# Nanobody design against UreE

The starting design is a 126-residue nanobody that sits against an exposed β-strand and a neighbouring helix of urease accessory protein UreE from Alphaproteobacteria.

Target sequence: MTRKATQIIKAAEVSTAAAFKLTLDAQDRHIRRKRVQLNDGSSVMVDLEKPVQLSDGDCLVLDTGQLVEIQAAHEDLLEITAASPRALVALAWHIGNRHLEAQIEEKRILIRPDHVIAHMLEHQGAVVREVRETFAPENGAYHHEIGYEHGYSLTETSGHGHSHSHLHGHAPDRPHDDSDDD

Starting nanobody: DVQLVESGGGLVQAGGSLRVSCAASGRTSGPLATGWFRQAPGKEREFVAAITQILGRTYYADSVKGRFTISRDSAKNTVYLQMNSLKPEDTAVYYCAAATPSIYYPYSDPNEYNYWGQGTQVTVSS

The two are predicted to dock like this:
């Protein structure tokens, strides 16, 4: 019989050792209903009431009572830094304006690899470094407000400024970034 | 731990070509950058070329630009240095170096590289 997971425990609330581990990149940690293969090769059906963005250290609760610890995978990323805090904020705006997933930190931004975006950011004065780290991109405002699954990938946002919201009907569809005008 | 093994060195006539290889092995998914450095007898180690994994950017010392080409075969986790129009002054031990988990520009700084191979001798006769 296939084991099922219908509940999660957030990392801060975990009090017992997990029996199993599941390593997933950031994209694959957005789950509602999916069959997954644990690190030991066994299968689990994840069937949550609502879609969840799983973080490093969160646990799935199996129907057996055992825990599966989520481990964030290391991914190839670009680290973005700038000469000043104000410059970094401006870069974050450029990244957000292109609907890119980004991990925003006080002194740096992480994004997925993209040659065009790297060149654009460098033209804006960014320092781009290649790193291999875990990735925890920011949730968009619509992600919280709707409560729906927003399974979008922003890795293919080729400078188009169109909306990735599925239900809002907000009308941002302008792809007018092929010239990189800011 | 990452191990780097250079191969392909040897003796070649001036004007000739050689290709040296750097194979990476170990428990990593491969280095973020691979560099080639060289050291002639009695001289300091100098930068030759580098290639990055994520953006695939290449960098060359001025002395080899236009003659040497660095490339990568990700499936084999191997970096190549194609050396054309070789000169006697290219004679050196060529070292492969790798950077993980990060690397900063400029890629010519040997202190940015965590792992080093044993080197392969390239000798260019006149």
């Amino acid at each position: 019989m296939t084991r099922k997971a219908t509940q999660i425990i957030k990392a801060a609330e975990v009090s017992t050792a997990a029996a199993f581990k599941l390593t997933l990149d950031a994209q694959d940690r957005h789950i509602r209903r999916k069959r997954v293969q644990l690190n030991d090769g066994s299968s689990v059906m994840v069937d949550l009431e609502k879609p969840v963005q799983l973080s490093d250290g969160d646990c799935l609760v199996l129907d057996t009572g055992q825990l599966v610890e989520i481990q964030a995978a290391h991914e190839d990323l670009l680290e973005i830094t700038a000469a000043s805090p104000r410059a970094l904020v401006a870069l974050a705006w450029h990244i957000g304006n292109r609907h890119l997933e980004a991990q925003i930190e006080e002194k740096r931004i992480l994004i997925r690899p993209d040659h065009v975006i790297a060149h654009m950011l460098e033209h804006q004065g960014a320092v781009v470094r290649e790193v291999r780290e875990t990735f925890a991109p920011e949730n968009g405002a619509y992600h919280h407000e709707i409560g729906y699954e927003h399974g979008y990938s922003l890795t293919e946002t080729s400078g188009h400024g169109h909306s990735h919201s599925h239900l809002h009907g907000h009308a941002p569809d302008r792809p007018h970034d092929d010239s990189d005008d800011d | 731990d990452v191990q780097l093994v250079e191969s392909g060195g040897g003796l070649v006539q001036a004007g000739g070509s050689l290709r040296v290889s750097c194979a990476a092995s170990g428990r990593t998914s491969g280095p973020l950058a691979t560099g080639w450095f060289r050291q002639a007898p009695g001289k300091e180690r100098e930068f030759v070329a580098a290639i990055t994994q994520i953006l695939g950017r290449t960098y060359y010392a001025d002395s080899v630009k236009g003659r040497f080409t660095i490339s990568r075969d990700s499936a084999k986790n191997t970096v190549y240095l194609q050396m054309n129009s070789l000169k006697p002054e290219d004679t050196a031990v060529y070292y492969c170096a790798a950077a993980t988990p990060s690397i900063y520009y400029p890629y010519s700084d040997p202190n940015e590289y965590n792992y080093w191979g044993q080197g392969t001798q390239v000798t260019v006769s006149s």

Numbering is sequential along each chain, not by an antibody scheme. In CDR1, S29 and the G30 backbone hydrogen-bond to target R132, and L32 lies against V131 and R132. In CDR2, T52 and the backbones of I54 and L55 hydrogen-bond to target E130, Q53 bonds to R132, and R57 forms a salt bridge with E122 on the helix. In CDR3, P101, S102 and Y104 meet the target strand between R129 and R132.

All structures and binding effects here are computed by a model, not measured. Each trial is made from and compared with the parent sequence, the best design so far.

Trial 1. Given I54M and L55Q, the model would expect greatly diminished binding. In the parent, I54 rests against target D76, P113 and E130, and L55 against L78, H115 and E130. The variant cannot be placed reliably. A flexible methionine and a polar glutamine may fill this patch less well than branched hydrocarbons.

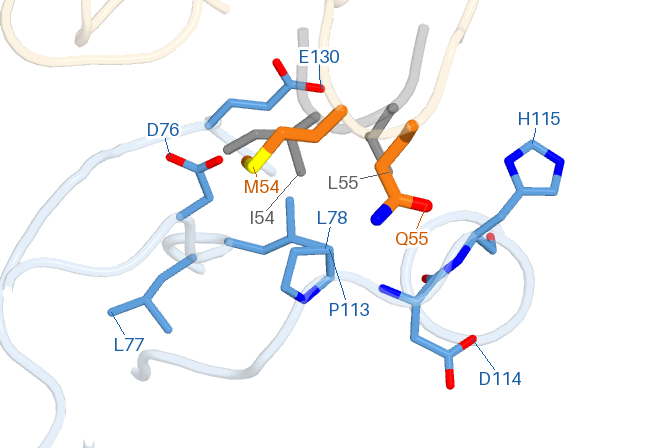
I54M and L55Q near target D76, L78, P113, H115 and E130, with old side chains gray, new ones orange and target residues blue. In every panel, a dashed line is a polar contact in that particular model; the description keeps to bonds found in a majority of the models.

Trial 2. The predicted effect of I103Y and Y104E on binding is about neutral. Binder position 103 only grazes the target with either residue. E104 gives up the tyrosine's contact with target R129 and forms no lasting salt bridge, suggesting that the ring contributes little.

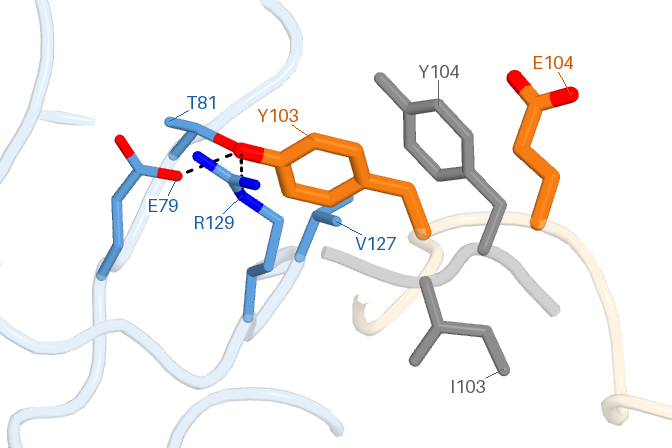
I103Y and Y104E near target V127 and R129, with the old binder laid onto the new pose.

Trial 3. S29T, L32F and T52I in the binder are expected to lower affinity sharply. No dependable pose emerges. Isoleucine lacks the hydroxyl that T52 offers target E130, and phenylalanine may crowd the V131 and R132 surface under L32, but the effects cannot be separated.

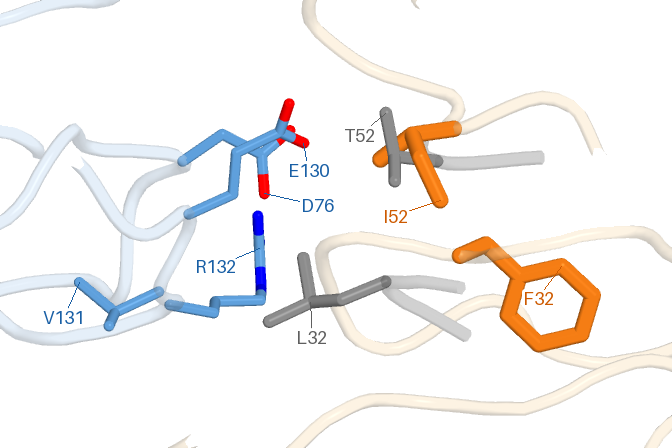
L32F and T52I near target E130, V131 and R132.

Trial 4. For the I54L, Y104N variant, predicted affinity stays roughly level. L54 keeps the isoleucine's contacts, while N104 only brushes target R129. The pose shifts: binder G30 and L32 lose their contacts as P31 settles against target E130, V131 and R132, perhaps compensating.

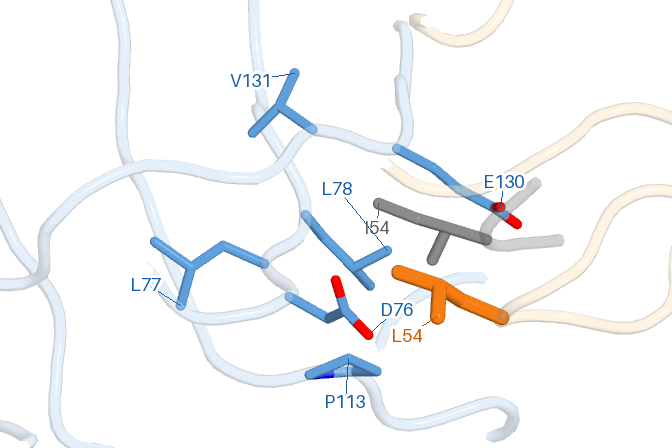
I54L near target D76, P113 and E130.

Trial 5. Once T52D and Y104P are introduced, the modelled interaction weakens greatly. The model finds no convincing placement. Aspartate would put a negative charge beside target E130, where threonine made a hydrogen bond, and proline may distort CDR3 where Y104 met R129.

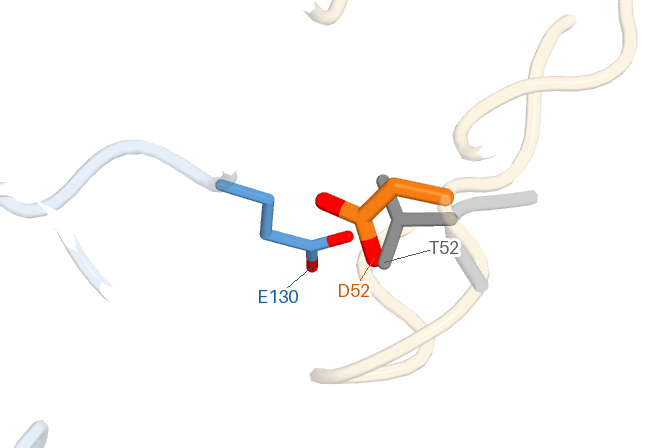
T52D beside target E130.

Trial 6. In terms of predicted binding, T52V with L55I is a large step backward. The binder's position becomes uncertain. Valine keeps threonine's shape but cannot hydrogen-bond to target E130, and isoleucine branches closer to the backbone than the leucine lying against L78 and H115. Either small change could be responsible.

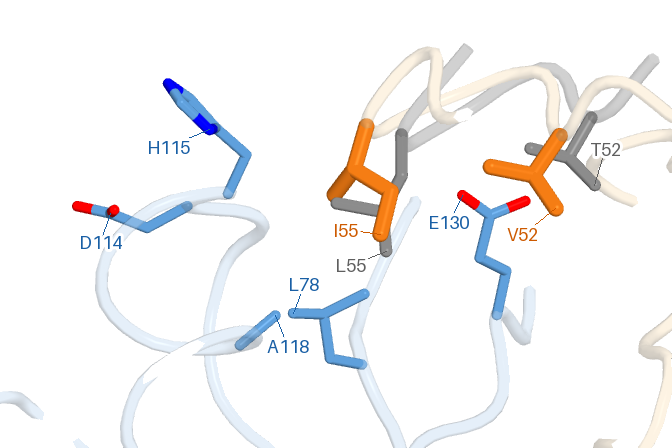
L55I and T52V near target L78, H115 and E130.

Trial 7. Given L55Y and R57H, the model would expect much weaker binding. It yields no trustworthy complex. Tyrosine may be too large for the leucine's site, and histidine, short and mostly neutral, is unlikely to replace the arginine's salt bridge with target E122.

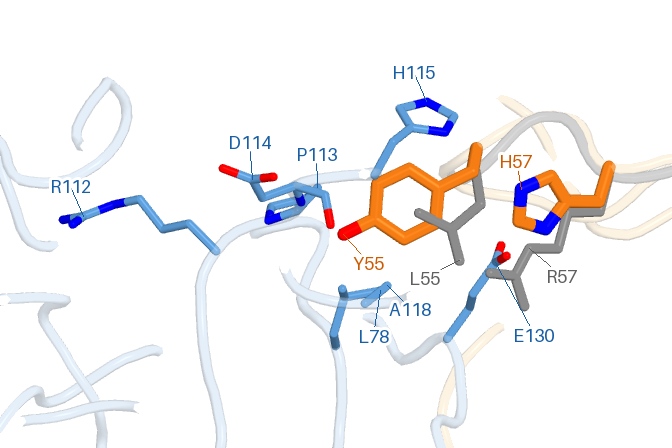
L55Y and R57H near target L78, H115, A118 and E130, with the variant laid onto the earlier pose.

Trial 8. The predicted effect of Q53K, S102D and E112A is positive, and this variant becomes the parent sequence. K53 trades a hydrogen bond to target R132 for a salt bridge with D76, despite lying near R132's like charge. D102 loses the serine's contacts with R129 and V131, position 112 stays off the interface, and binder P101 now leans on R132. The salt bridge is a plausible source of the gain, though it is not tested alone.

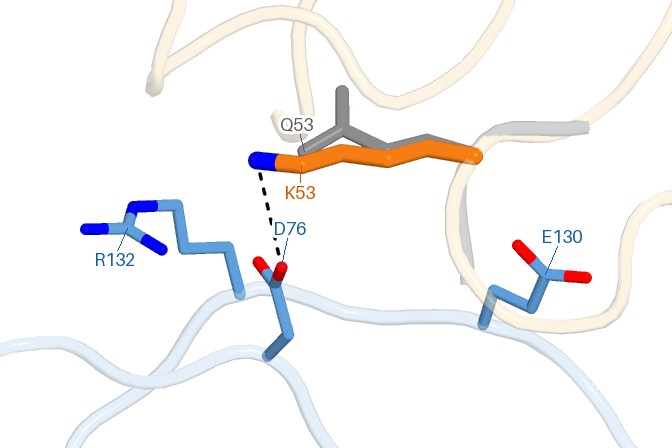
Q53K near target D76, E130 and R132.

Trial 9. L32F and Y104H are expected to lower affinity substantially. F32 retains target V131 and R132 and reaches E130, while H104 stays against R129 and adds a hydrogen bond. These contacts do not explain the loss. Since position 104 has tolerated other residues, the bulk of F32 is the likelier cause.

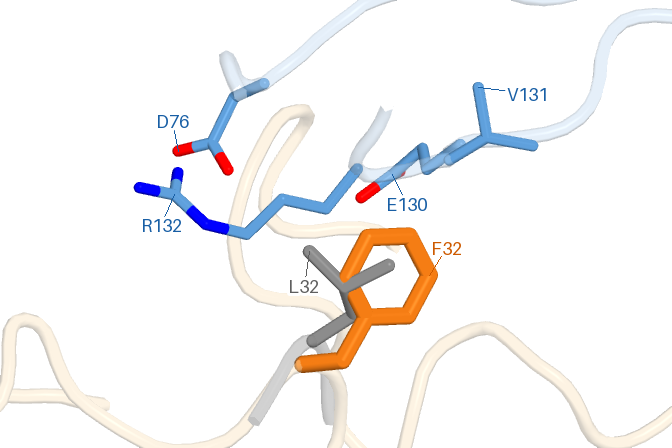
L32F near target E130, V131 and R132.

Trial 10. For the S29R, L32P, I54L variant, predicted affinity falls steeply. R29 brings a positive charge close to target R132, and P32 loses the leucine's hold on V131 and R132, only skimming E130. L54 again preserves its contacts, which points to the CDR1 edits.

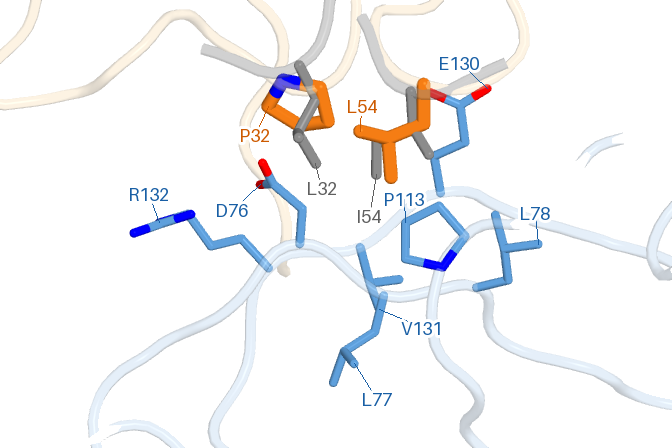
I54L and L32P near target D76, P113, E130, V131 and R132.

Trial 11. Once S29P and P101G are introduced, the modelled interaction strengthens, and both edits are carried forward. P29, like the serine before it, just grazes target R132. G101 gives up the proline's contact with R132, but neighbouring binder D102 now meets V131 and E133 and hydrogen-bonds to the R132 backbone. Glycine's flexibility may let CDR3 settle onto the strand, while proline may steady CDR1.

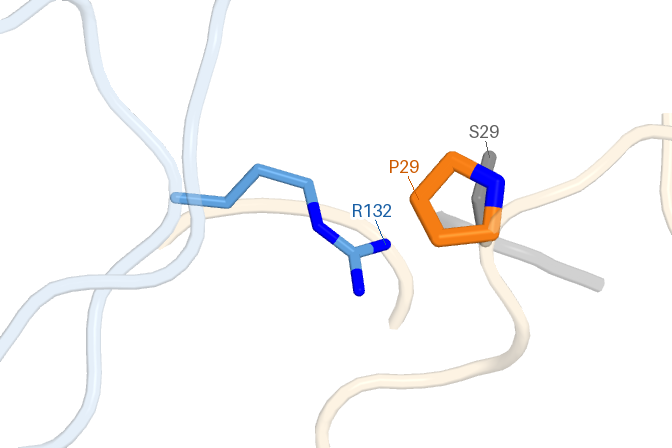
S29P beside target R132.

Trial 12. In terms of predicted binding, L55F with I103M is a major step backward. F55 keeps target L78, H115 and A118 and adds D114, but retains only a backbone bond to E130. M103 preserves the backbone bond to R129. Elsewhere, binder I54 loses a backbone bond to H115, and D102 lets go of V131 and R132. The larger ring may displace the loops.

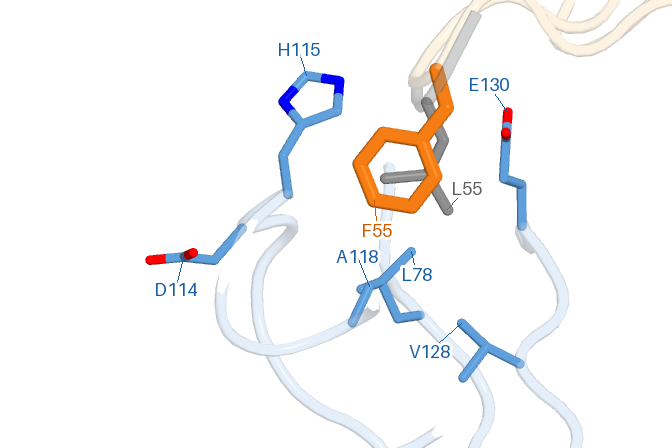
L55F near target L78, D114, H115, A118 and E130.

Trial 13. Given R57Q and D102E, the model would expect greatly diminished binding. Q57 reduces the salt bridge with target E122 to a neutral hydrogen bond. The longer E102 loses the aspartate's contacts along V131 to E133, yet stays near E133's negative charge. Both changes plausibly contribute.

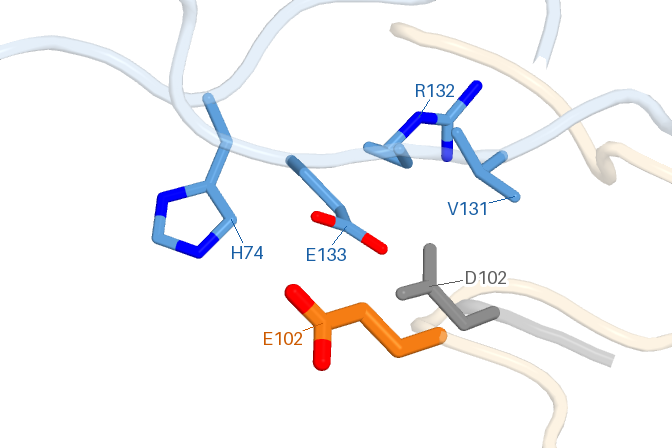
D102E near target V131, R132 and E133.

Trial 14. The predicted effect of L32E and D102N is negative. N102 keeps the aspartate's contacts and replaces its charge conflict with target E133 with a hydrogen bond. E32, however, loses V131 and sits near acidic D76, while binder G30 and I54 lose backbone bonds to R132 and H115. The glutamate looks the more likely cause.

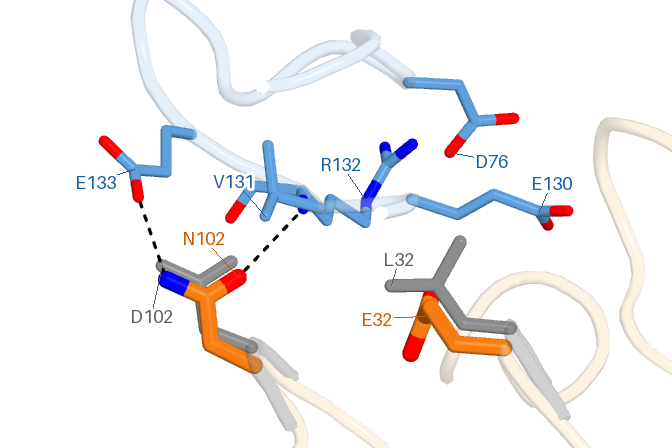
D102N and L32E near target D76, V131, R132 and E133.

Trial 15. P29V, T52D and L55R are expected to lower affinity sharply. The model cannot settle on a binding mode. P29 has little contact to lose, but D52 would again face acidic target E130, and R55 would put a long, charged chain into the leucine's site by L78 and A118.

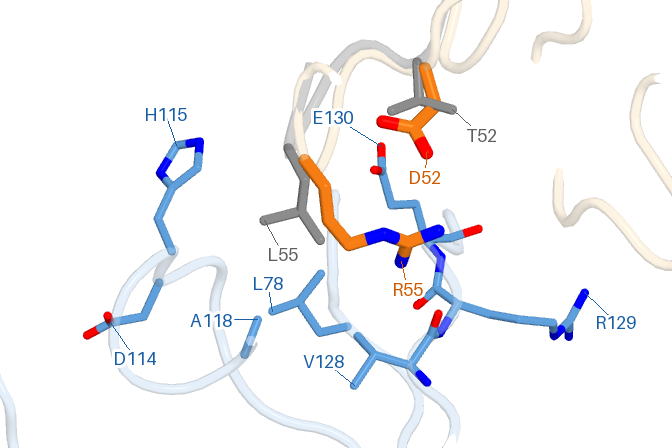
L55R and T52D near target L78, H115, A118 and E130, with the variant laid onto the earlier pose.

Trial 16. For the Y104L, P106S variant, predicted affinity rises, making it the new parent sequence. Where Y104 lay against target R129, L104 lightly touches V127, V128 and R129; position 106 makes no lasting contact with either residue. Binder D102 moves from V131 and R132 to R129, away from E133's like charge. Binder L55 and R57 gain hydrogen bonds involving the backbone, with H115 and V128 respectively. The benefit appears indirect, perhaps from a reshaped CDR3.

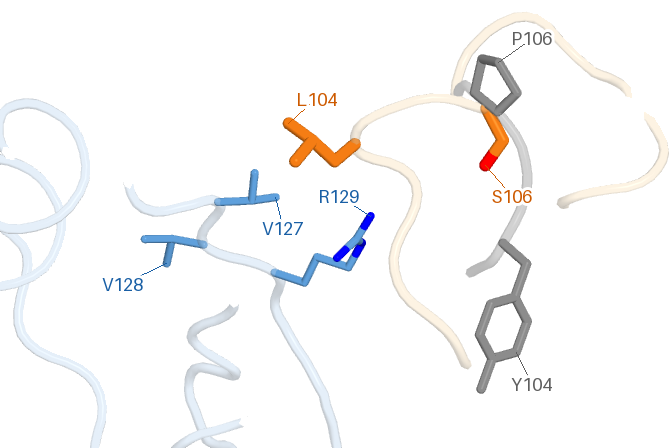
Y104L and P106S near target V127, V128 and R129, with the old binder laid onto the new pose.

Trial 17. Once L55N, D102M and Y105N are introduced, the modelled interaction weakens greatly. No reliable pose remains. The edits remove the leucine lying against target L78, H115 and A118, the aspartate bonded to the E130 backbone, and the ring covering V127 and R129. Their separate costs are unknown.

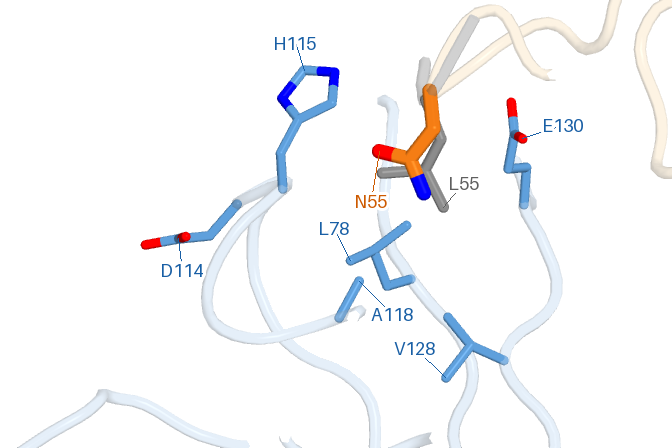
L55N near target L78, H115, A118 and E130, with the variant laid onto the earlier pose.

The best design is that of trial 16, carrying S29P, Q53K, P101G, S102D, Y104L, P106S and E112A. It is predicted to bind far better than the start, with a confidently modelled interface.

Final nanobody: DVQLVESGGGLVQAGGSLRVSCAASGRTPGPLATGWFRQAPGKEREFVAAITKILGRTYYADSVKGRFTISRDSAKNTVYLQMNSLKPEDTAVYYCAAATGDILYSYSDPNAYNYWGQGTQVTVSS

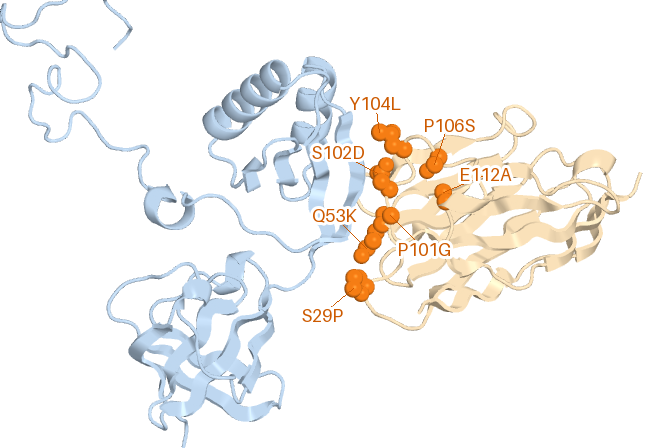
The final complex, with the target pale blue, the binder pale orange and side chains that differ from the start as orange spheres.

The predictions favor a CDR2 built around target E130: a small hydroxyl-bearing residue at binder position 52, isoleucine or leucine at 54, and leucine at 55 against target L78, H115 and A118. On either side, they favor positive charges at binder 53 and 57, paired with target D76 and E122. In CDR1, leucine at 32 suits target V131 and R132. In CDR3, the favored design has a flexible G101, a short polar side chain at 102 and Y105 over target V127 and R129, while position 104 tolerates several residues.

Every variant that replaces binder L32, T52, L55 or R57 is predicted to bind less well, although each also carries other edits. On that evidence, the predictions favor avoiding aromatic rings at 32 and 55, polar residues at 55, acids at 32 and 52, a positive charge at 29 and loss of the charge at 57.